# Designing a minibinder for a halobacterial luciferase domain-containing protein

The target is a luciferase domain-containing protein from Halobacteria.

Target sequence: MENKDTQERGTSREQITEIVSSWPGISVDEGRFNSTSFKLAGREIGHLHPRLADIDYPRSLRNQLIADGLTEQHHAVPEHPNATTFHIESADDIDHVAWLFRLSYLIRVAIQQEVGKGESESVEIDIQKGLDELAPSNTVRNAFEAALVG

Starting binder sequence: NLGLSNQEQVAYIIGTVMDWAETPLAGEFLDDPEERRRVEAMSPEERRRRLRRAKRRMERLRRELARSGRTLNQEEFAQLRQRLQQIIREALQ

The two are predicted to dock like this:
């Protein structure tokens, strides 16, 4: 039963929130309809409901992730060009959801760095090291890099 | 599936589109690449000014649907999404 596992390890949402909230520059807010919102520089990268994660990406990266079967179109607005939904079926999905959030985080930080923010407050993340640690497929890596040029 | 009532699902859909319209990615909702580029060239302030009218239209729609008490079927949800998309498109033209 769900209650026993929840008390021992925390829910999937609680575990994912602990991971994502630890990343430099991430702030955590309560969102609408029982969600947890993760923001970078005041703009949401995604939010987490008890059994699904809505995560945003630039259009080309979003489309590639869906084409590769790594996530799905948004559960309520499938036409949303930046939003994805991953349905959380069990605790086995936690690492994949964290992977998806990390990818969204990295592309947002990379875009901020390209715009030349140049402030001491800017997030200091080695994007290539972060991306290498995720070990994405070539198609996802190419889509990530293409989103930076656009 | 969030376990939302039908009316809560309506509010969720409209809210999702309204939230998206506030982001720097709002132009990506447009299918035409030339229109997307034009919107991407707008300042955030110009984009917000154009979308303020769209948000008021979407908020009126939300209130009308809530007041009606109607239960929408799948086709009507699709029509709602299409109508929201059109509202944004008109505001950005």
């Amino acid at each position: 039963m769900e209650n026993k596992d929840t008390q021992e390890r925390g829910t999937s949402r609680e575990q994912i929130t602990e991971i994502v909230s630890s990343w430099p520059g991430i702030s955590v807010d309560e969102g609408r309809f029982n969600s947890t919102s993760f923001k970078l520089a005041g703009r949401e990268i995604g939010h987490l409901h008890p059994r699904l994660a809505d995560i945003d990406y630039p259009r080309s990266l979003r489309n590639q992730l869906i084409a590769d079967g790594l996530t799905e179109q948004h559960h309520a607005v499938p036409e949303h060009p930046n939003a994805t939904t991953f349905h959380i079926e069990s605790a086995d999905d936690i690492d994949h959801v964290a992977w998806l959030f990390r990818l969204s985080y990295l592309i947002r930080v990379a875009i901020q760095q390209e715009v030349g923010k140049g402030e001491s407050e800017s997030v200091e993340i080695d994007i290539q090291k972060g991306l290498d640690e995720l070990a994405p497929s070539n198609t996802v890596r190419n889509a990530f890099e293409a989103a930076l040029v656009g | 599936n969030l376990g939302l009532s039908n009316q809560e699902q309506v509010a969720y859909i409209i809210g999702t589109v309204m939230d998206w319209a506030e982001t720097p990615l709002a132009g990506e909702f447009l299918d035409d690449p030339e229109e997307r580029r034009r919107v991407e060239a707008m300042s955030p302030e110009e984009r917000r000014r154009r979308l303020r009218r769209a948000k008021r239209r979407m908020e009126r729609l939300r209130r009308e649907l809530a007041r009606s008490g109607r239960t929408l079927n799948q086709e009507e949800f699709a029509q709602l999404r299409q109508r929201l998309q059109q509202i944004i498109r008109e505001a950005l033209q």

All structures and binding effects described here are predicted by computation; none is measured.

## The first helix and its flanking loops

Is the G15Y candidate a poorer binder than the starting design? No, it is predicted to be a better one. G15, in the binder's first helix, offers only a backbone hydrogen bond to target R32. Tyrosine instead packs against target R32 and F33, probably covering surface that glycine leaves bare. This candidate becomes the reference, the best design so far, on which the next replacements are made.

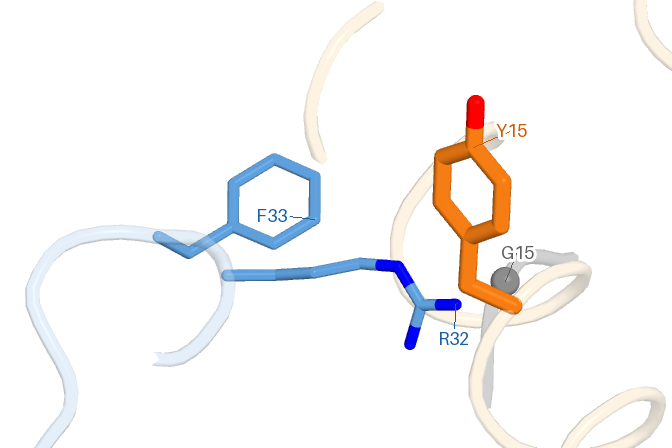
G15Y beside target R32 and F33, with the old side chain in gray, the new one in orange and target residues in blue. Only one of the repeated predictions is pictured each time, with dashes for its possible hydrogen bonds; some don't hold up in repeat predictions, and the text doesn't count them.

Is L2T+E28W a neutral change as far as binding goes? No, it is predicted to be highly detrimental. Binder loop residue L2 rests against target H49, L52 and H75, whereas the shorter threonine only grazes the latter two. In the loop after the first helix, W28 lies against target R59 and P81, but binder positions 28 and 30 lose their backbone hydrogen bonds to R59. Either replacement could be responsible, and neither is kept.

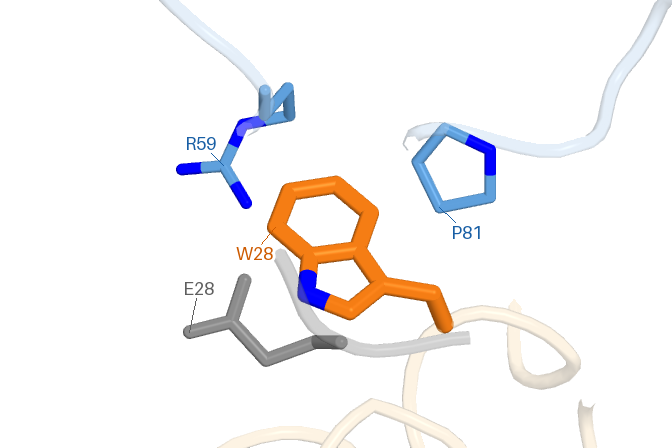
E28W near target R59 and P81, with the old binder laid onto the new pose.

Would you expect V17K to loosen the binder's hold? Yes, the modelled hold loosens. Lysine keeps this first-helix position in contact with target V77 and adds a salt bridge to target E79, while binder E28 gains contact with target P58. The cost of placing a charge beside a hydrophobic side chain may outweigh the bridge. Valine stays.

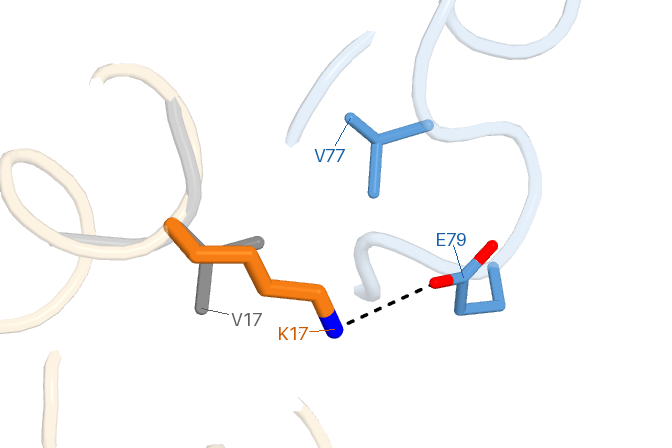
V17K with target V77 and E79.

Is Q9K+V17Y an upgrade or a downgrade? A predicted downgrade, so it is set aside. In the first helix, K9 gives up glutamine's faint contact with target A76. Binder Y17 still meets target V77 and adds a hydrogen bond to target E79, as does binder Q85, while binder R81 loses contact with target P78. New polar contacts again bring no net benefit, although the two replacements cannot be judged separately.

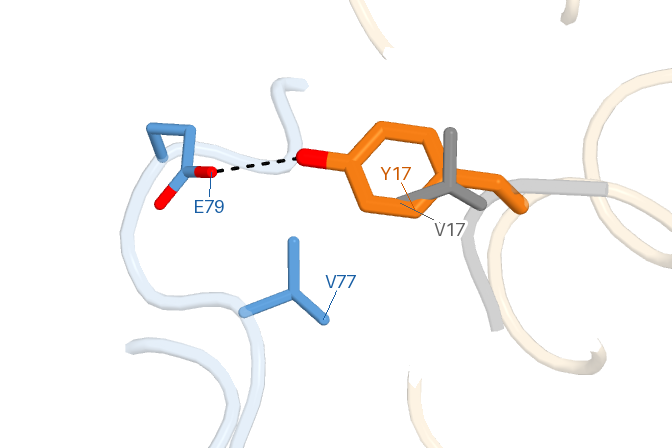
V17Y with target V77 and E79.

Is D19Y+E28V+F29V+R36W a poorer binder than the reference? Yes, far poorer by prediction, and it is discarded. In the reference, binder D19 forms a salt bridge with target R32, binder E28 bonds through its backbone to target R59, and binder F29 leans on target P81. Binder R36, in the second helix, sits near the like charge of R59. The candidate cannot be placed reliably on the target, so its contacts are unknown and no single replacement can be blamed.

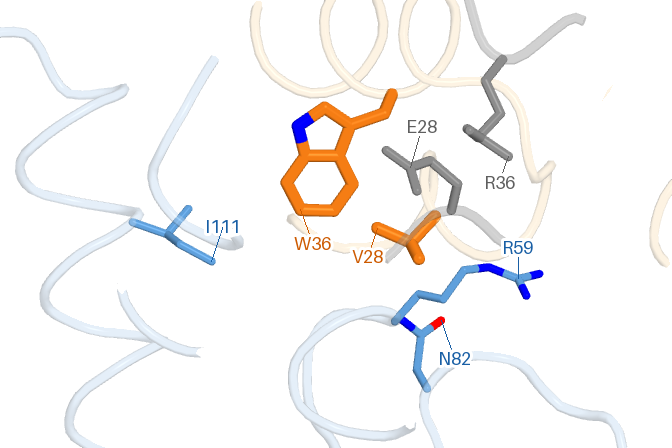
E28V+R36W with target R59, N82 and I111.

## The patch around target R32, F33 and H49

Is Y15M neutral for binding? Yes, about neutral in the prediction. Methionine covers target R32 and F33 as tyrosine does, though binder L30 loses its backbone hydrogen bond to target R59. This suggests that position 15 needs a packing surface but not necessarily a ring. The reference keeps tyrosine.

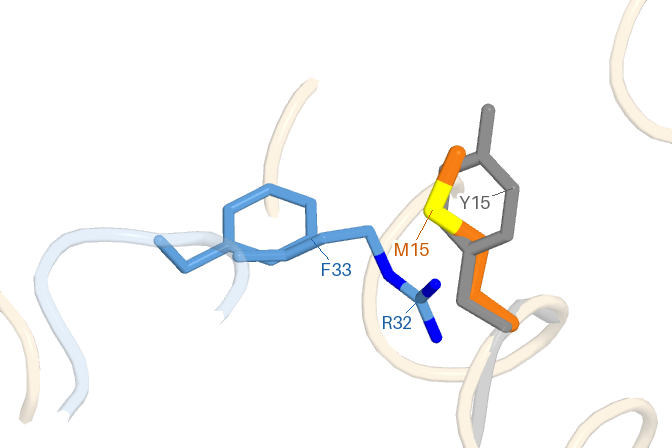
Y15M with target R32 and F33.

Would you expect Y12R to loosen the hold on the target? Yes, the predicted hold is much looser. Y12, in the binder's first helix, nestles against target F33, H49, H75 and A76 and hydrogen bonds to H49, D54 and H75. Arginine keeps much of this and forms a salt bridge with D54, but no longer packs against H49. A rigid, neutral ring probably fits among these histidines better than a flexible, charged chain, and Y12 stays.

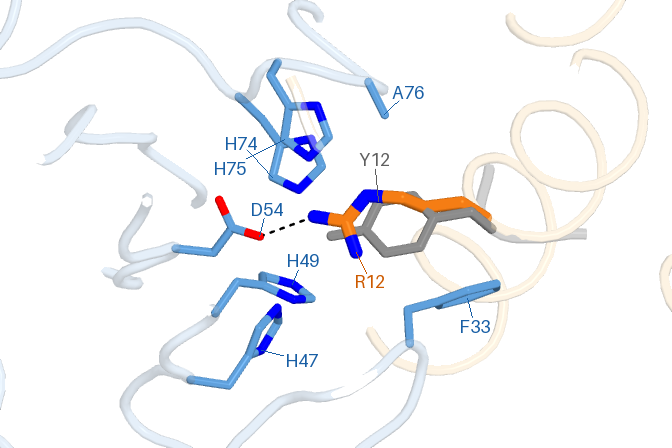
Y12R among target F33, H47, H49, D54, H74, H75 and A76.

For binding, is Y15W an upgrade or a downgrade? A computed downgrade, and it is dropped. Tryptophan still lies against target R32 and F33. Elsewhere the binder gains some packing, including I13 against target A76, but its L25 leaves target N82 and its L30 loses the backbone bond to target R59. The larger ring may disturb the overall fit, though the contacts do not settle the cause.

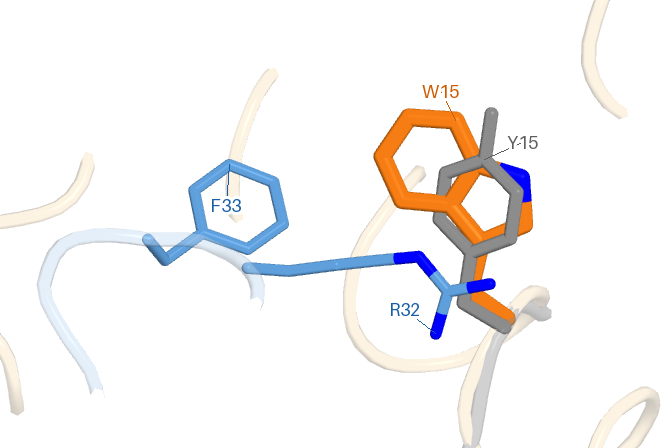
Y15W with target R32 and F33.

Does N1Q+Y15D make a poorer binder than the reference? Yes, it is predicted to be far poorer. The binder's first residue goes from brushing target L52 to resting on target H87. Binder D15 gains a salt bridge with target R32 but loses target F33. Uncovering that hydrophobic ring is a plausible cause, although N1Q may contribute. Neither replacement is kept.

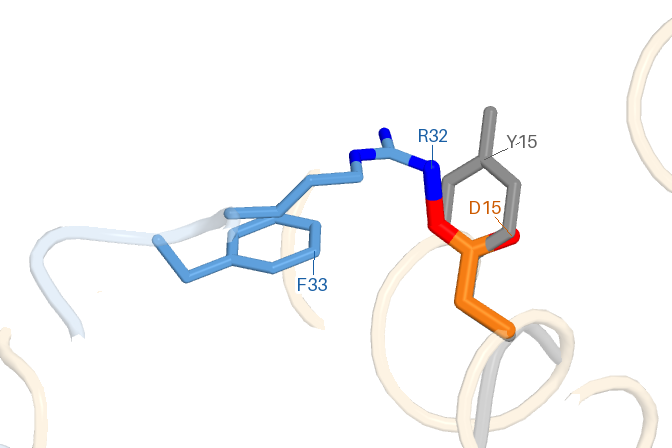
Y15D with target R32 and F33.

## The rim, the outer surface and target V77

Is Q7P+R67E a neutral change? No, it is predicted to be beneficial, and it becomes the reference. Binder positions 7 and 67, in the first and third helices, make no lasting target contact before or after, so contacts do not explain the gain. An effect on helix shape or overall charge is possible.

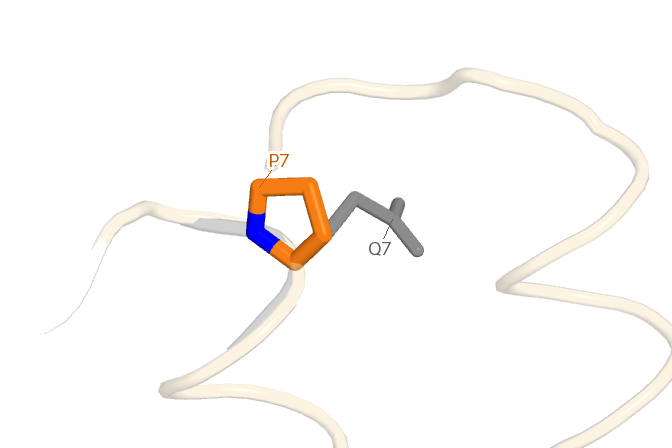
Q7P, with no target residue near enough to draw.

Would you expect V17F+E22D+T23S+T71I to loosen the binder's hold? No, the modelled hold tightens, and all four are carried forward. Binder F17 sits against target V77 as valine did. Binder D22 and S23 now skim target R43 and R108 respectively, while loop position 71 remains out of contact. Binder P24 also gains packing with target R108, and binder L25 with target Y57 and P58. Phenylalanine may suit V77 because it lacks the polar tip of lysine or tyrosine, but the credit belongs to the group.

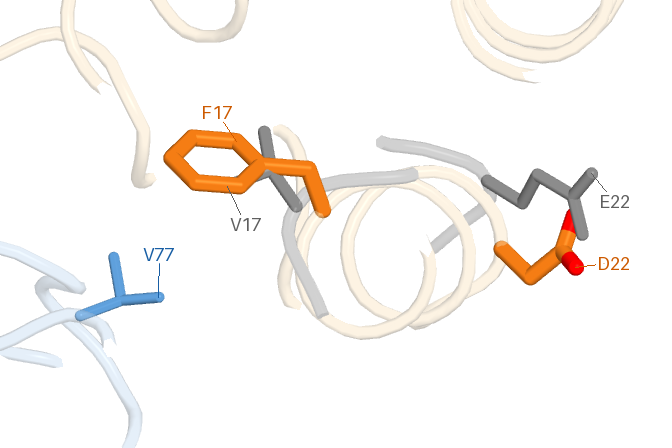
V17F+E22D with target V77.

Is R89E an upgrade or a downgrade? Neither; the prediction is a sideways move. This position in the binder's fourth helix has no stable target contact with either charge, which may be why the reversal matters little. R89 stays.

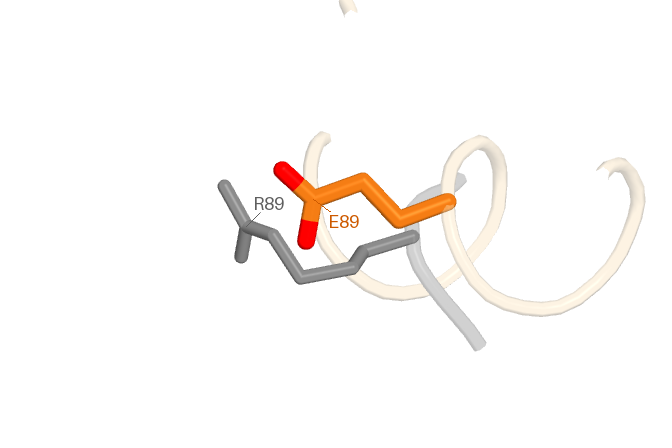
R89E, with no target residue close enough to show.

Is P24L+R83E a poorer binder than the reference? No, it is predicted to be better, and it becomes the reference. Binder L24 gives up proline's contacts with target R43 and R108, and fourth-helix position 83 stays off the interface. The pose shifts: binder W20 gains packing with target V77 and E79, and binder D22 forms a salt bridge with target R43. These gains may outweigh the loss of W20's hydrogen bond to target N82 and of binder L25's contacts with target Y57 and P58. Which replacement drives the shift is unknown.

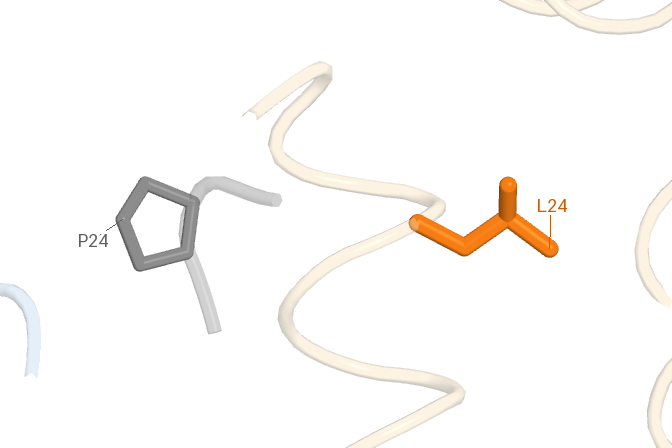
P24L, with the old binder laid onto the new pose and no target residue near enough to draw.

Is N1G+L30N+A41Q+S43T neutral as far as binding goes? Yes, it is computed to be about neutral. Of these binder residues, only N1 brushes the target, at H75, and none of the replacements makes a lasting contact. Binder F29 loses contact with target I111 at no evident net cost. The reference is unchanged.

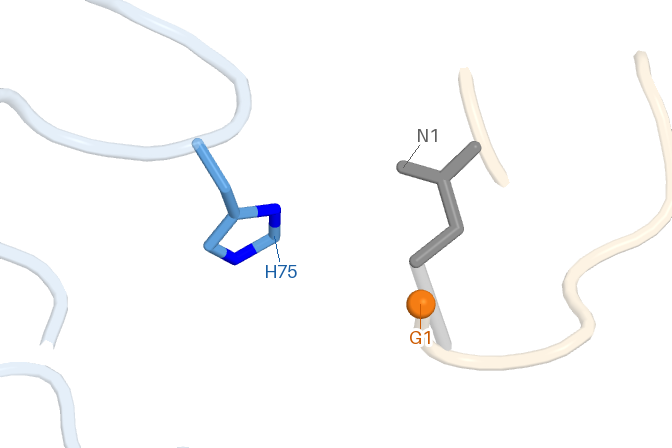
N1G with target H75.

## The contacts from target F33 to R59

Would you expect L4V+T16D to loosen the hold? Yes, it loosens in the prediction, and the pair is dropped. Shortening binder loop residue L4 removes its contact with target F33, while binder D16 puts a charge against hydrophobic target V77, where threonine sat. Despite new hydrogen bonds elsewhere, binder Y12 loses its bond to target D54 and binder E35 its salt bridge to target R59. Both the lost packing and the added charge could hurt.

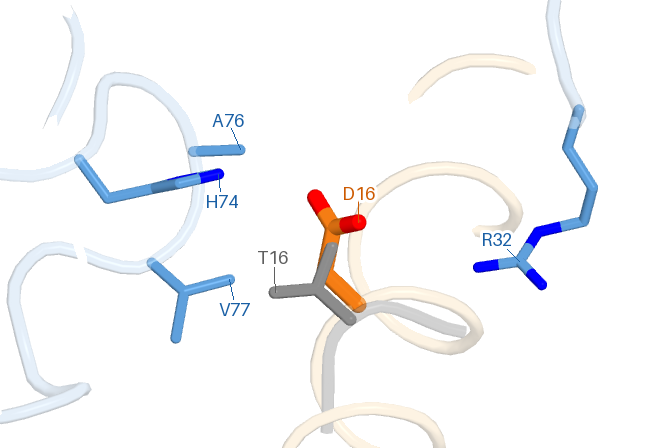
T16D with target R32, H74, A76 and V77.

Is D31N+D32T an upgrade or a downgrade for binding? Neither, according to the prediction. Binder loop residue 31 trades contacts with target P58 and S60 for P81 and N82 while staying on R59. Binder position 32 only grazes R59 either way, and binder E35 loses its salt bridge there. The gains and losses seem to cancel, and the reference stands.

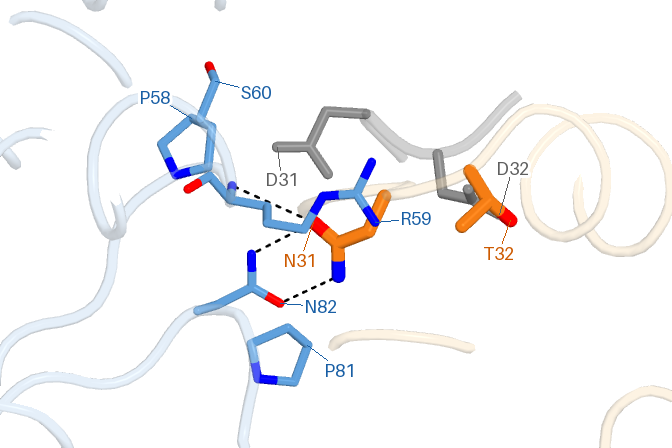
D31N+D32T with target P58, R59, S60, P81 and N82.

Is S43T+F77L a poorer binder than the reference? No, it is predicted to be roughly equivalent. These binder positions, in a loop and the fourth helix, do not engage the target before or after. The pair is not adopted.

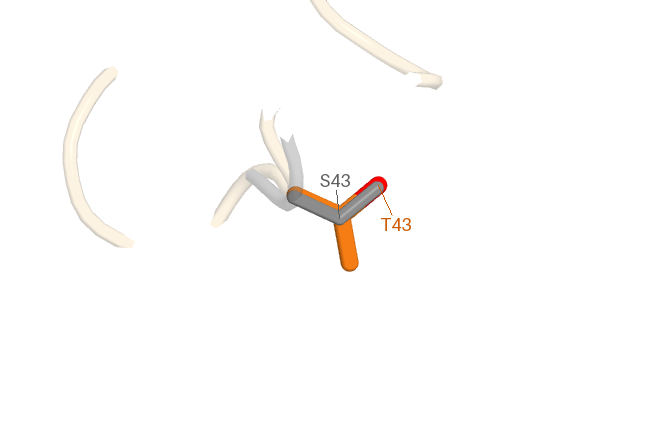
S43T, with no target residue close enough to appear.

Is Y12Q+D22W a neutral change? No, it is predicted to be detrimental. Binder Q12 still touches target F33 but loses tyrosine's hydrogen bonds and its packing with target H49, H75 and A76. Binder W22 rests on target R43 in place of a salt bridge, and binder E28 loses its own bridge to that arginine. Losses at either site could explain the result, and neither replacement is kept.

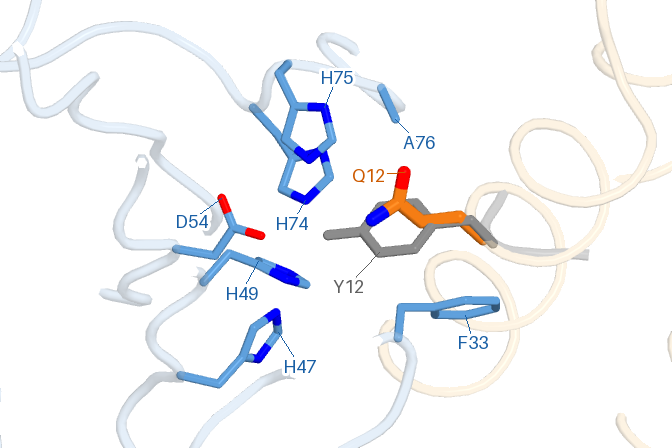
Y12Q among target F33, H47, H49, D54, H74, H75 and A76.

## The whole interface

The best design carries Q7P+G15Y+V17F+E22D+T23S+P24L+R67E+T71I+R83E. It is predicted to bind far better than the start, with a confidently modelled interface.

Its sequence: NLGLSNPEQVAYIIYTFMDWADSLLAGEFLDDPEERRRVEAMSPEERRRRLRRAKRRMERLRRELAESGRILNQEEFAQLRQELQQIIREALQ

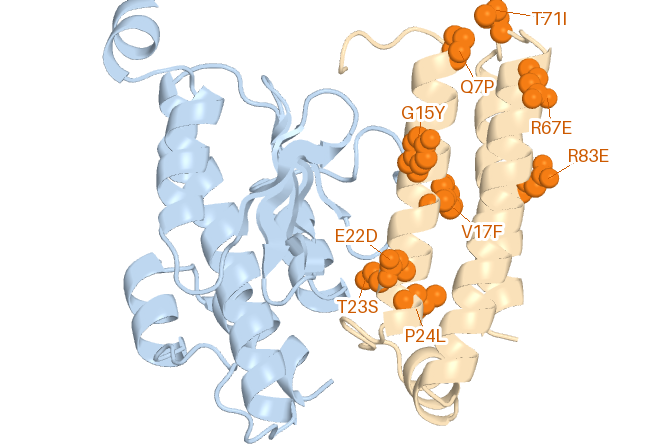
The final complex, with the target in pale blue, the binder in pale orange and side chains that differ from the start as orange spheres.

The predictions favor an interface built on the binder's first helix. Tyrosine at position 12 combines packing with hydrogen bonds to target H49, D54 and H75. Position 15 does best with tyrosine or methionine over target R32 and F33, and nearby binder leucines 2 and 4 cover target L52 and F33. Around target V77, the favored binder residues are uncharged: T16, F17 and W20.

Complementary charges surround this core. Binder D19 pairs with target R32, binder D22 and E28 with target R43, binder E28 also with target R108, binder E35 with target R59, and binder R81 with target E79. In the binder's loop, F29 fills the area around target Y57, P58 and I111, and position 31 accepts aspartate or asparagine beside target R59.

The predictions disfavor arginine at binder position 12, glycine or tryptophan at 15, and lysine at 17. Less certainly, since these changes come in groups, they discourage shortening the binder's L2 or L4, glutamine at 12, aspartate at 15 or 16, tyrosine at 17, and hydrophobic replacements for D19, D22 or E28. Above all, they favor preserving close packing over trading it for a new salt bridge.